The target is a bacterial DUF4279 domain-containing protein.

Target sequence: MVLTLFQGTQSEESRLVDGGAVSGEVAVDMAVRAWLVVTSRDLSAGAIAARLSLSPDNIDSAGEPIKPGGGSRIESVWKRELSPLDSRHFGTEGLSAAIEALGIELAGEFRSLRDSGATCLLDIVQEVVGEFDSASTGFRLDASAVRWLDAGGFSVSIDQYFYE

Starting minibinder sequence: GWQQITLDLSPDRIVRVTGIDARGRETVVNIPLTLAEFRELRRLMTATMRTGKARALRNSALYKRFIRVLDANQ

Predicted structure:
Amino acid sequence: MVLTLFQGTQSEESRLVDGGAVSGEVAVDMAVRAWLVVTSRDLSAGAIAARLSLSPDNIDSAGEPIKPGGGSRIESVWKRELSPLDSRHFGTEGLSAAIEALGIELAGEFRSLRDSGATCLLDIVQEVVGEFDSASTGFRLDASAVRWLDAGGFSVSIDQYFYE
Amino acid sequence: GWQQITLDLSPDRIVRVTGIDARGRETVVNIPLTLAEFRELRRLMTATMRTGKARALRNSALYKRFIRVLDANQ
Repeated sequence: MVLTLFQGTQSEESRLVDGGAVSGEVAVDMAVRAWLVVTSRDLSAGAIAARLSLSPDNIDSAGEPIKPGGGSRIESVWKRELSPLDSRHFGTEGLSAAIEALGIELAGEFRSLRDSGATCLLDIVQEVVGEFDSASTGFRLDASAVRWLDAGGFSVSIDQYFYE
Repeated sequence: GWQQITLDLSPDRIVRVTGIDARGRETVVNIPLTLAEFRELRRLMTATMRTGKARALRNSALYKRFIRVLDANQ
């Protein structure tokens, strides 16, 4: 995601220079993507992964160097995507089921990490292109999914983007 | 001051900040973000791109920090 800002002589308003042209975000009419995310300033990503029976898609450790010209990573991250590659119907038809399928024993593993000072998050991103009047757009968390998230000590984050 | 600021936010929670000053000198820094900072910056940049209005982004603590980091590395 790239945004360029100019200091004009008369204006502080931004100037869009190709900032919205990310094909993945625009190509899907009603995409919902979701991740389980564990973060910690104190635990390494390896220590987080060792305490979870679910494999991550991505890990980063606090203190790890980043690209030249920058500092080090501030916190460890363990991340696993729940959404399929084709996520158009995931929010309404799959998200709750994917959470429920994780099982109560795994929720306890996340809760133990939360009790050790980690943060557990369900990160939901929804992108809607064009027609906002579709009644099928959205996502649903059934009561069983909510119980699982509570048992694991999860917060929920939702970002929504509406494109014309 | 900076004539042009470019923010390049990566999915791995690193923002590459490029500043070009009045003399045309370029300064580049890579700044790691917490998850909370990444989400806030993603939201502010997306809002700016959608509306063409950068006031909220320019007034944010994140953007002000990026300017201080650029200044320190010039």

Nothing here rests on measurement; every structure and every effect on binding is a prediction.

The binder bearing Leu7Asn/Arg13Lys/Arg43Gln is predicted to engage the target less tightly than its parent, the starting design. In the parent, binder Leu7 pairs its backbone with target Leu3, Arg13 forms a salt bridge with target Glu75, and Arg43 grazes target Tyr161. The variant cannot be placed reliably on the target. Asparagine is polar and a poor strand former, so it may unsettle the pairing.

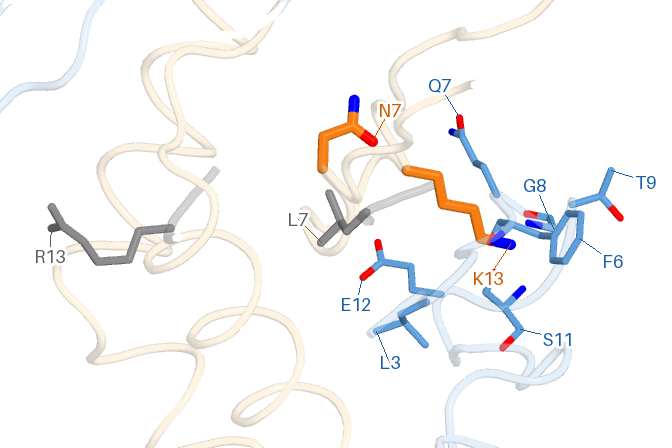
Leu7Asn and Arg13Lys, overlaid on the parent's pose with target Leu3, Phe6 and Gln7, showing old side chains in gray, new ones in orange and target residues in blue. The close-ups each come from a single predicted structure, whose polar contacts are dashed; only those that persist from model to model count as bonds in the text.

The predicted effect of Thr34Met/Ala54Ile/Leu57Tyr is to weaken binding. Binder Thr34 sits in a loop against target Ile74 and Glu75, while Ala54 and Leu57 both lie at the margin of the interface near target Leu5. All three replacements are larger and may crowd their surroundings, though the variant's pose is too uncertain to show this.

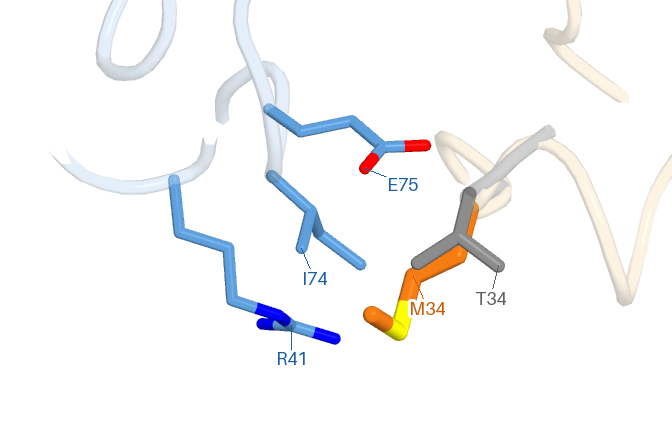
Thr34Met, overlaid on the parent's pose beside target Arg41, Ile74 and Glu75.

Judged against the parent, the Leu9Phe/Glu37Leu/Ala54Glu variant's modelled hold on the target is looser. Leu9, in the binder's first strand, makes a backbone hydrogen bond with target Met1, and Glu37 only brushes target Ile74. No dependable complex emerges. One possible cost is that Glu54 brings a negative charge to a binder loop lying near target Glu12.

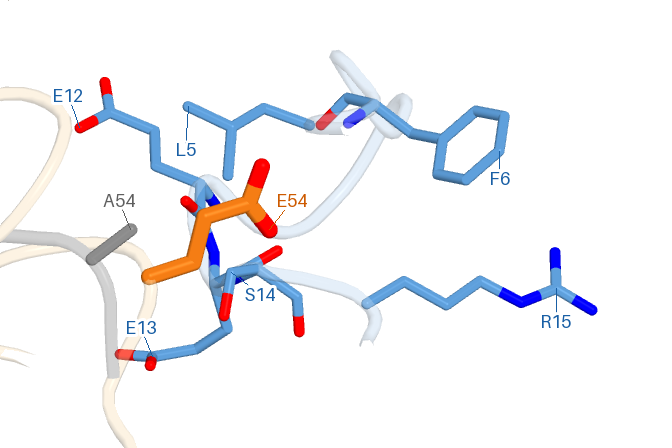
Ala54Glu, overlaid on the parent's pose near target Leu5, Glu12, Ser14 and Arg15.

Leu7Ser/Asp12Leu/Arg13Glu is predicted to render the binder less potent than the parent at binding the target. Binder Asp12 and Arg13 form salt bridges with target Arg73 and Glu75, respectively. Leucine cannot make the first, and glutamate would face a like charge at the second. These changes, together with a small polar residue in the pairing strand, may explain why the binding mode is left unresolved.

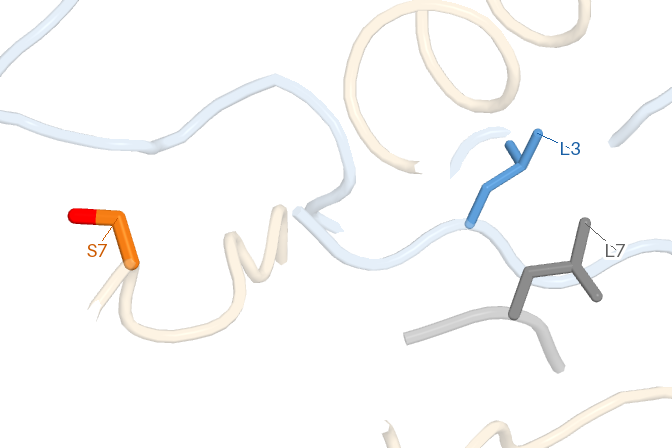
Leu7Ser, overlaid on the parent's pose opposite target Leu3.

Arg39Thr/Arg50Met/Ala54Leu gives a worse binder in the prediction. Both arginines belong to the binder's first helix: Arg39 hydrogen-bonds to target Ser157 and pairs with Asp159, while Arg50 rests on target Phe162 and bonds to its backbone. The variant has no well-defined pose. Threonine is probably too short, and methionine too nonpolar, to reproduce these interactions.

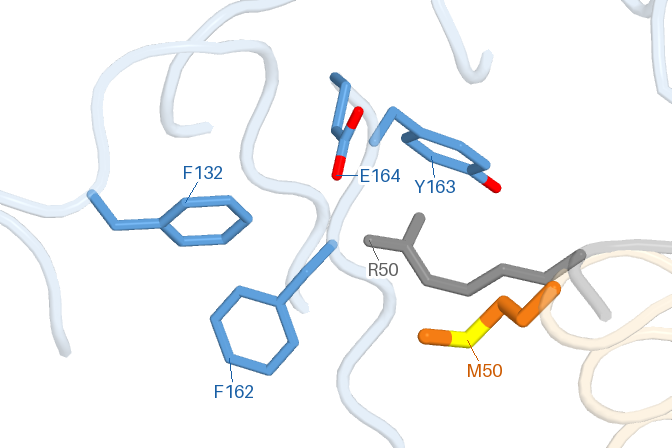
Arg50Met, overlaid on the parent's pose near target Phe162, Tyr163 and Glu164.

Computed binding by the Leu7Tyr/Met45Phe/Met49Ser variant trails that of the parent. Binder Met45 covers target Met1 and Leu3, and Met49 lies against target Met1, Leu16 and Gly19. Flexible methionines suit such an uneven hydrophobic surface, which a rigid ring or a short serine may fit less well. The new arrangement is too uncertain to confirm this.

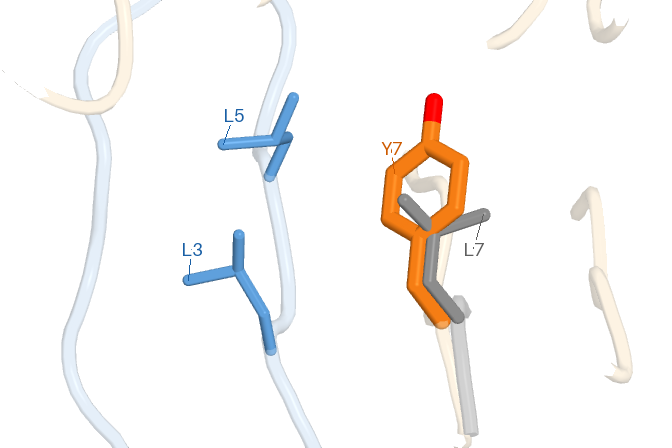
Leu7Tyr with target Leu3 and Leu5.

The binder bearing Gln4Met/Leu7Ile/Thr48Gln is expected to engage the target less tightly than the parent does. Binder Gln4 lies across target Thr4 and Phe6, and Thr48 touches target Leu3 from the first helix. No trustworthy pose is obtained. Isoleucine normally suits a strand and methionine could pack much as glutamine does, so the parent's contacts offer no clear explanation.

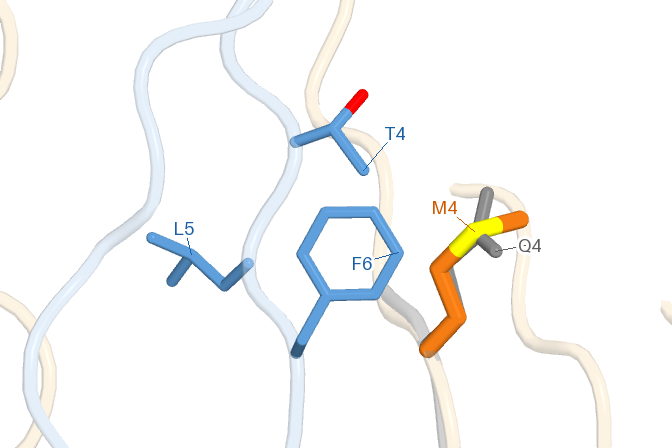
Gln4Met, overlaid on the parent's pose beside target Thr4, Leu5 and Phe6.

Gln3Ala/Met49Phe/Ala54Gly weakens predicted binding. Binder Gln3 pairs with target Gln7 through its backbone, which alanine could in principle also do. Phenylalanine may fit poorly where Met49 meets target Met1 and Leu16, and glycine may loosen the binder loop at position 54. With the variant's placement in doubt, neither possibility can be checked.

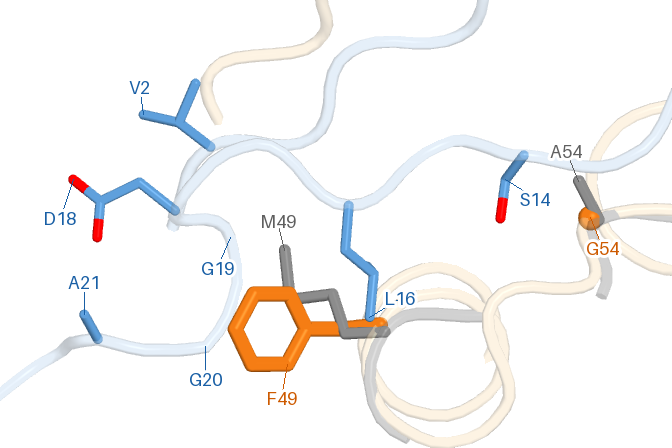
Met49Phe and Ala54Gly, overlaid on the parent's pose near target Val2, Ser14, Leu16 and Gly19.

Relative to the parent, the Ile14Val/Val29Arg/Met45Phe variant has a looser predicted hold on the target. Binder Ile14 rests on target Ile66, which the shorter valine may reach less well, and Val29 has no persistent contact with the target. As in the earlier variant containing Met45Phe, no reliable complex forms. A ring may be awkward over target Met1 and Leu3, but both variants carry other mutations.

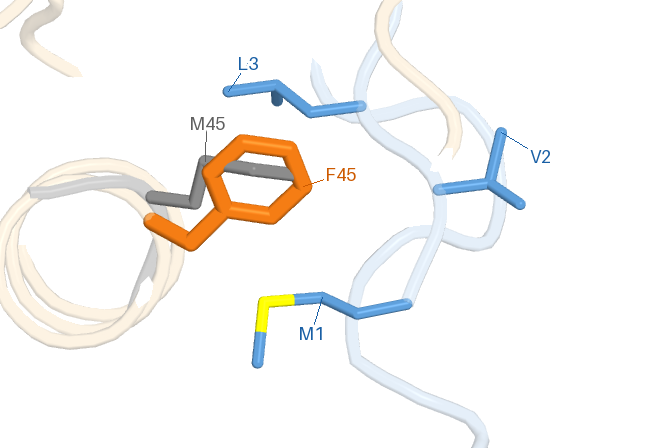
Met45Phe, overlaid on the parent's pose against target Met1, Val2 and Leu3.

Thr6His/Arg13Val/Thr48Ile may, by prediction, render the binder less potent than the parent at binding the target. The mutations replace the binder threonine that hydrogen-bonds to target Thr4, remove the charge that pairs with target Glu75, and enlarge the side chain over target Leu3. The resulting pose is uncertain. Valine offers no substitute polar contact at position 13, which may contribute.

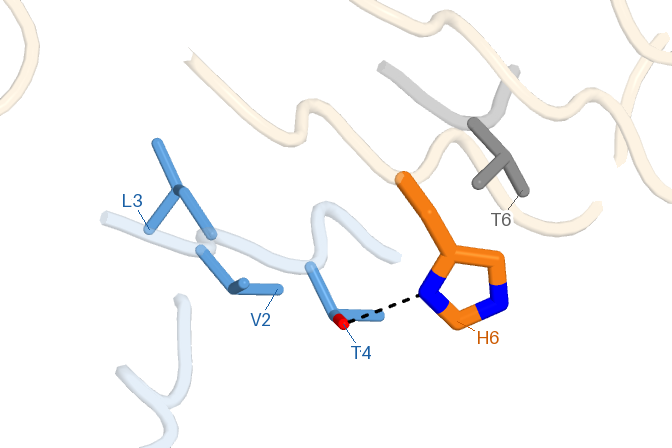
Thr6His with target Val2, Leu3 and Thr4.

Leu7Val/Val28Leu/Thr46Tyr yields a poorer predicted binder. Binder Thr46 sits against target Tyr161, where a much larger tyrosine may lack room, while Val28 makes no lasting contact with the target. Valine at binder position 7 could keep the backbone pairing with target Leu3 but supplies less hydrophobic bulk. The model does not settle on a binding mode.

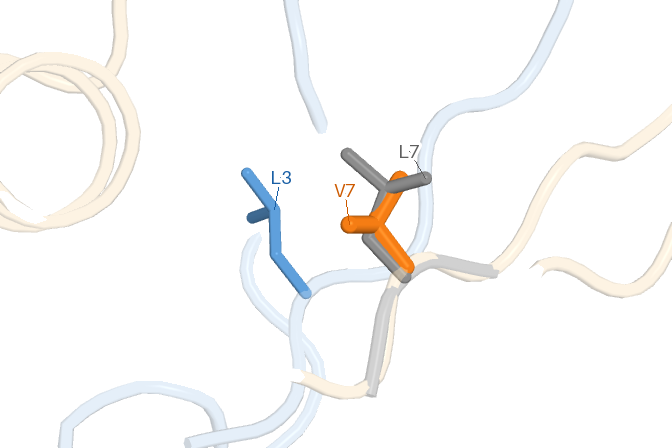
Leu7Val, overlaid on the parent's pose opposite target Leu3.

Predicted binding by the Arg42Phe/Arg50Gln/Leu57Asn variant falls short of the parent's. Binder Arg42 forms salt bridges with target Asp123 and Asp159 and a hydrogen bond with Tyr161. Phenylalanine would leave this acidic patch without that partner, a plausible reason for the poorly defined complex. The variant also shortens the binder side chain at target Phe162 and puts a polar one near target Leu3 and Leu5.

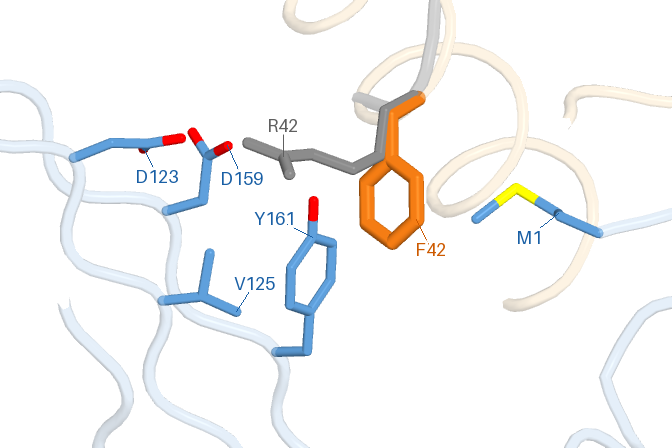
Arg42Phe, overlaid on the parent's pose near target Asp123, Val125, Asp159 and Tyr161.

The binder bearing Gln3Tyr/Leu7Val/Arg42Tyr is modelled as engaging the target less tightly than the parent does. The first two mutations fall in the binder strand that pairs with target Gln7 and Leu3. Tyrosine at position 42 can donate a hydrogen bond but has no charge to offer target Asp123 and Asp159. This may again matter, although the pose is too doubtful to assign a cause.

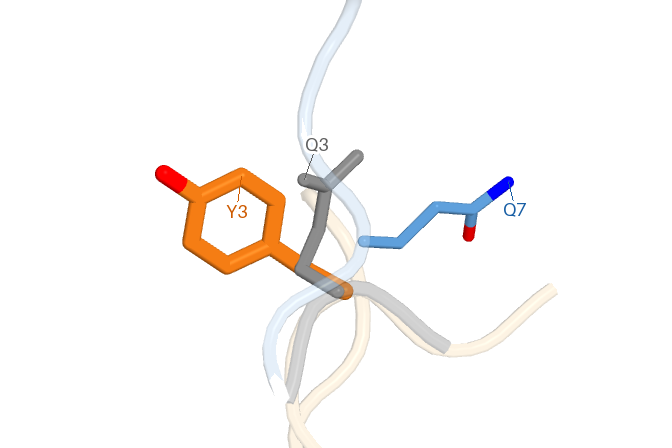
Gln3Tyr, overlaid on the parent's pose beside target Gln7.

The predicted effect of Gln3Glu/Arg13His/Asn30Phe is to strengthen binding greatly. Binder Glu3 keeps the backbone pairing with target Gln7. His13 gives up the salt bridge with target Glu75 and instead lies against target Val77 and hydrogen-bonds to Lys79, so that salt bridge appears dispensable. Where binder Asn30 only skimmed the target segment from Ile66 to Gly71, Phe30 packs against Ile66 and Pro68, nonpolar residues well suited to an aromatic ring.

Elsewhere, the backbone of binder Pro11 gains a hydrogen bond to target Lys79 and binder Ala54 settles against target Leu5, while the bond from binder Gly52 to target Ser14 disappears. The new contacts at positions 13 and 30 plausibly underlie the gain, but their shares cannot be separated. This variant becomes the parent.

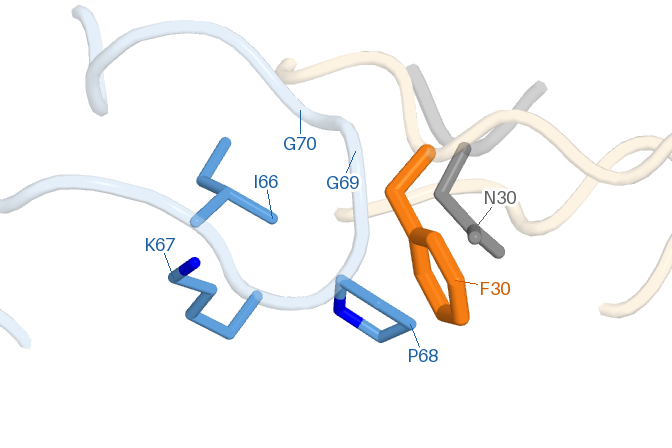
Asn30Phe with target Ile66, Lys67, Pro68, Gly69 and Gly70.

Judged against this new parent, the Leu33Ile/Leu35Phe/Asn59Gln variant's predicted hold on the target is firmer. Binder Leu35, in the first helix, touches target Thr39 and Leu121. Phe35 keeps these contacts and the backbone hydrogen bond to target Glu75, and extends to target Val37, Val77 and Asp123. The broader ring appears to cover this largely nonpolar face of the target's strands more fully. Binder Ile33 loses a marginal contact with target Ile74, and position 59 has no stable contact before or after.

Binder His13 also gains a hydrogen bond to target Asp60, and an unfavorable approach of binder Asp12 to that same aspartate is relieved, although Phe30 slips off target Ile66. Phe35 is the most obvious contributor, but it is not tested alone. All three mutations are carried forward into the next parent.

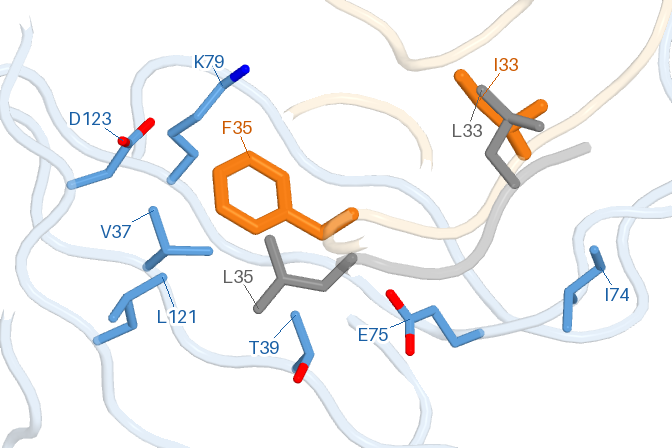
Leu35Phe and Leu33Ile with target Val37, Thr39, Ile74, Glu75, Leu121 and Asp123.

Ile14Thr/Phe35Lys/Arg42His is predicted to render the binder far less potent than the parent at binding the target. The binder shifts, leaving Thr14 without the contacts of Ile14 with target Ile66 and Arg73, and Lys35 with none of those of Phe35. His42 lies against target Met1 and Tyr163, and its predecessor's salt bridges with target Asp123 and Asp159 are gone. Hydrogen bonds from binder Pro11, Asp12 and His13 are lost too. Making two hydrophobic anchors polar while removing a charged one probably leaves too little to hold the original pose.

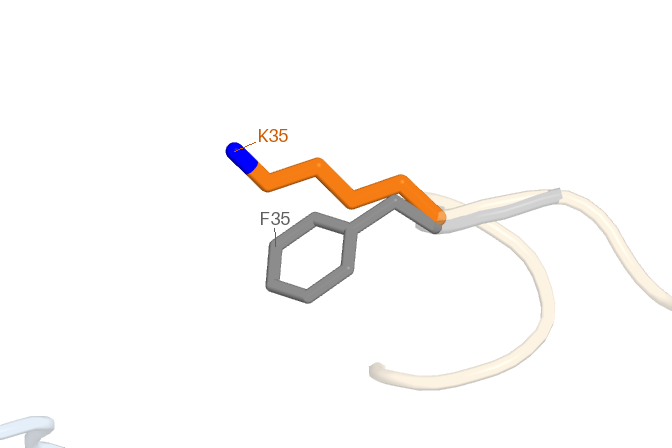
Phe35Lys, with the parent laid onto the variant's pose and no target residue near enough to be drawn.

Thr6His/Leu7Tyr/Met45Ser gives a much worse binder in the model. Binder His6 still touches target Thr4 but lacks the threonine's hydrogen bond. Tyr7 keeps the backbone pairing with target Leu3 and adds packing against it, so a ring here need not break the strand. Ser45 hardly reaches target Met1 and Leu3, whereas Met45 covers both along with Val2.

Binder Leu9, Pro32 and Met49 gain packing, but Gln4 leaves target Thr4, His13 loses target Asp60 and Phe30 loses target Pro68. Reduced cover over the target's first strand and the missing hydrogen bonds are likely costs.

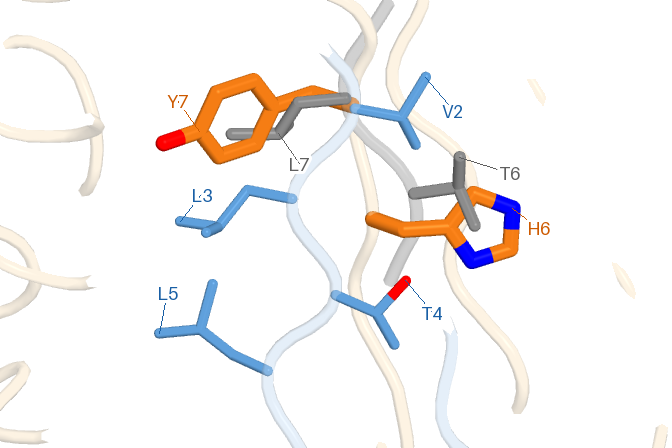
Leu7Tyr and Thr6His with target Val2, Leu3, Thr4 and Leu5.

Expected binding by the Pro11Tyr/Arg39Trp/Thr48Gln variant lags far behind that of the parent. Binder Pro11 bonds through its backbone to target Lys79, Arg39 lies along target Leu121 and Asp123 while bonding to Ser157, and Thr48 rests on target Leu3. The variant cannot be positioned with any certainty. Tryptophan is bulky and uncharged for a site beside the acidic patch, and removing proline may relax the binder loop that meets target Lys79.

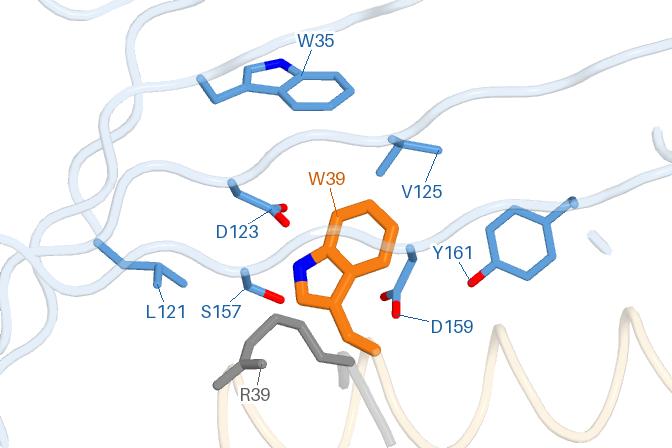
Arg39Trp with target Trp35, Leu121, Asp123, Ser157 and Asp159.

The binder bearing Glu3His/Ile5Tyr/Ala54Ser is predicted to engage the target much less tightly than the parent does. Binder Glu3 and Ile5 pair with target Gln7 and Leu5, and Ala54 lies just within reach of Leu5. No credible pose results. Backbone bonds do not require these particular side chains, so the contacts leave the loss unexplained, although a tyrosine at binder position 5 could crowd the paired strands.

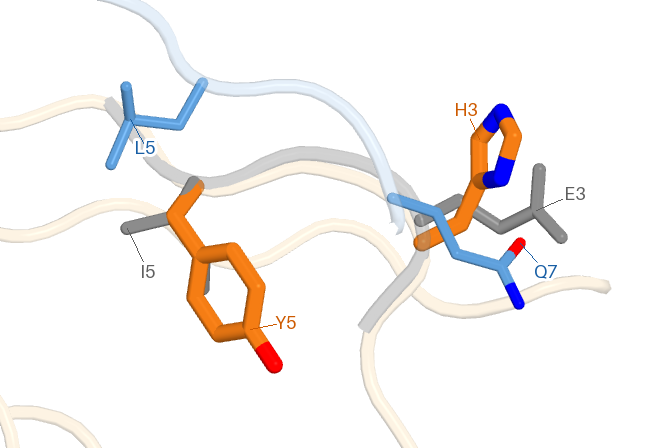
Glu3His and Ile5Tyr, overlaid on the parent's pose opposite target Leu5 and Gln7.

The best design overall carries Gln3Glu/Arg13His/Asn30Phe/Leu33Ile/Leu35Phe/Asn59Gln. It is predicted to bind far better than the starting design, with a well-defined interface.

Final sequence: GWEQITLDLSPDHIVRVTGIDARGRETVVFIPITFAEFRELRRLMTATMRTGKARALRQSALYKRFIRVLDANQ

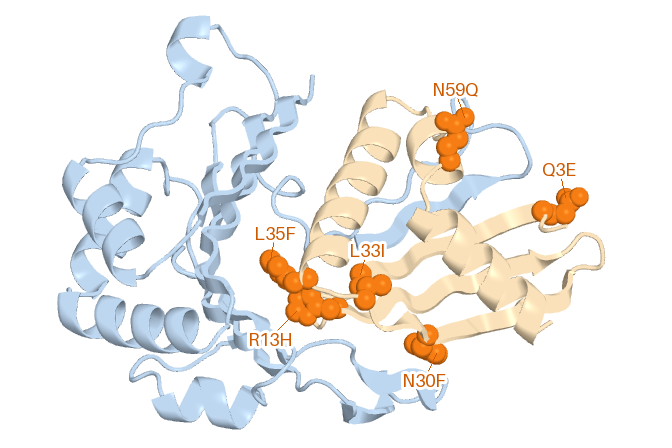
The final complex, with the target in pale blue, the binder in pale orange and side chains that differ from the start as orange spheres.

The predictions favor a binder that pairs a strand with the target's N-terminal strand, joining the backbones of binder residues 3, 5, 7 and 9 to target Gln7, Leu5, Leu3 and Met1. The favored design keeps Ile5, Leu7 and Leu9 there, with Thr6 hydrogen-bonded to target Thr4. Binder Met45, Thr48 and Met49 cover target Met1 and Leu3 from the first helix, and Arg58 and Tyr63 rest on target Leu5.

On the target's other strands, the predictions favor a large aromatic side chain at binder position 35, over target Val37, Thr39, Val77 and Leu121. Nearby they favor arginines at binder positions 39, 42 and 43, facing target Asp123, Ser157 and Asp159. Around target Ile66 and Pro68, the preferred binder residues are nonpolar: Ile14, Phe30 and Pro32. A compact hydrogen-bonding histidine at binder position 13 suits target Asp60, Val77 and Lys79.

The changes to avoid are those that remove the positive charge at binder positions 39 or 42, make positions 14 or 35 polar, replace Met45 or Met49 with small or rigid side chains, or substitute Leu7. Because every variant combines several mutations, these preferences are inferred from the contacts and outcomes together, and none is established for a single residue.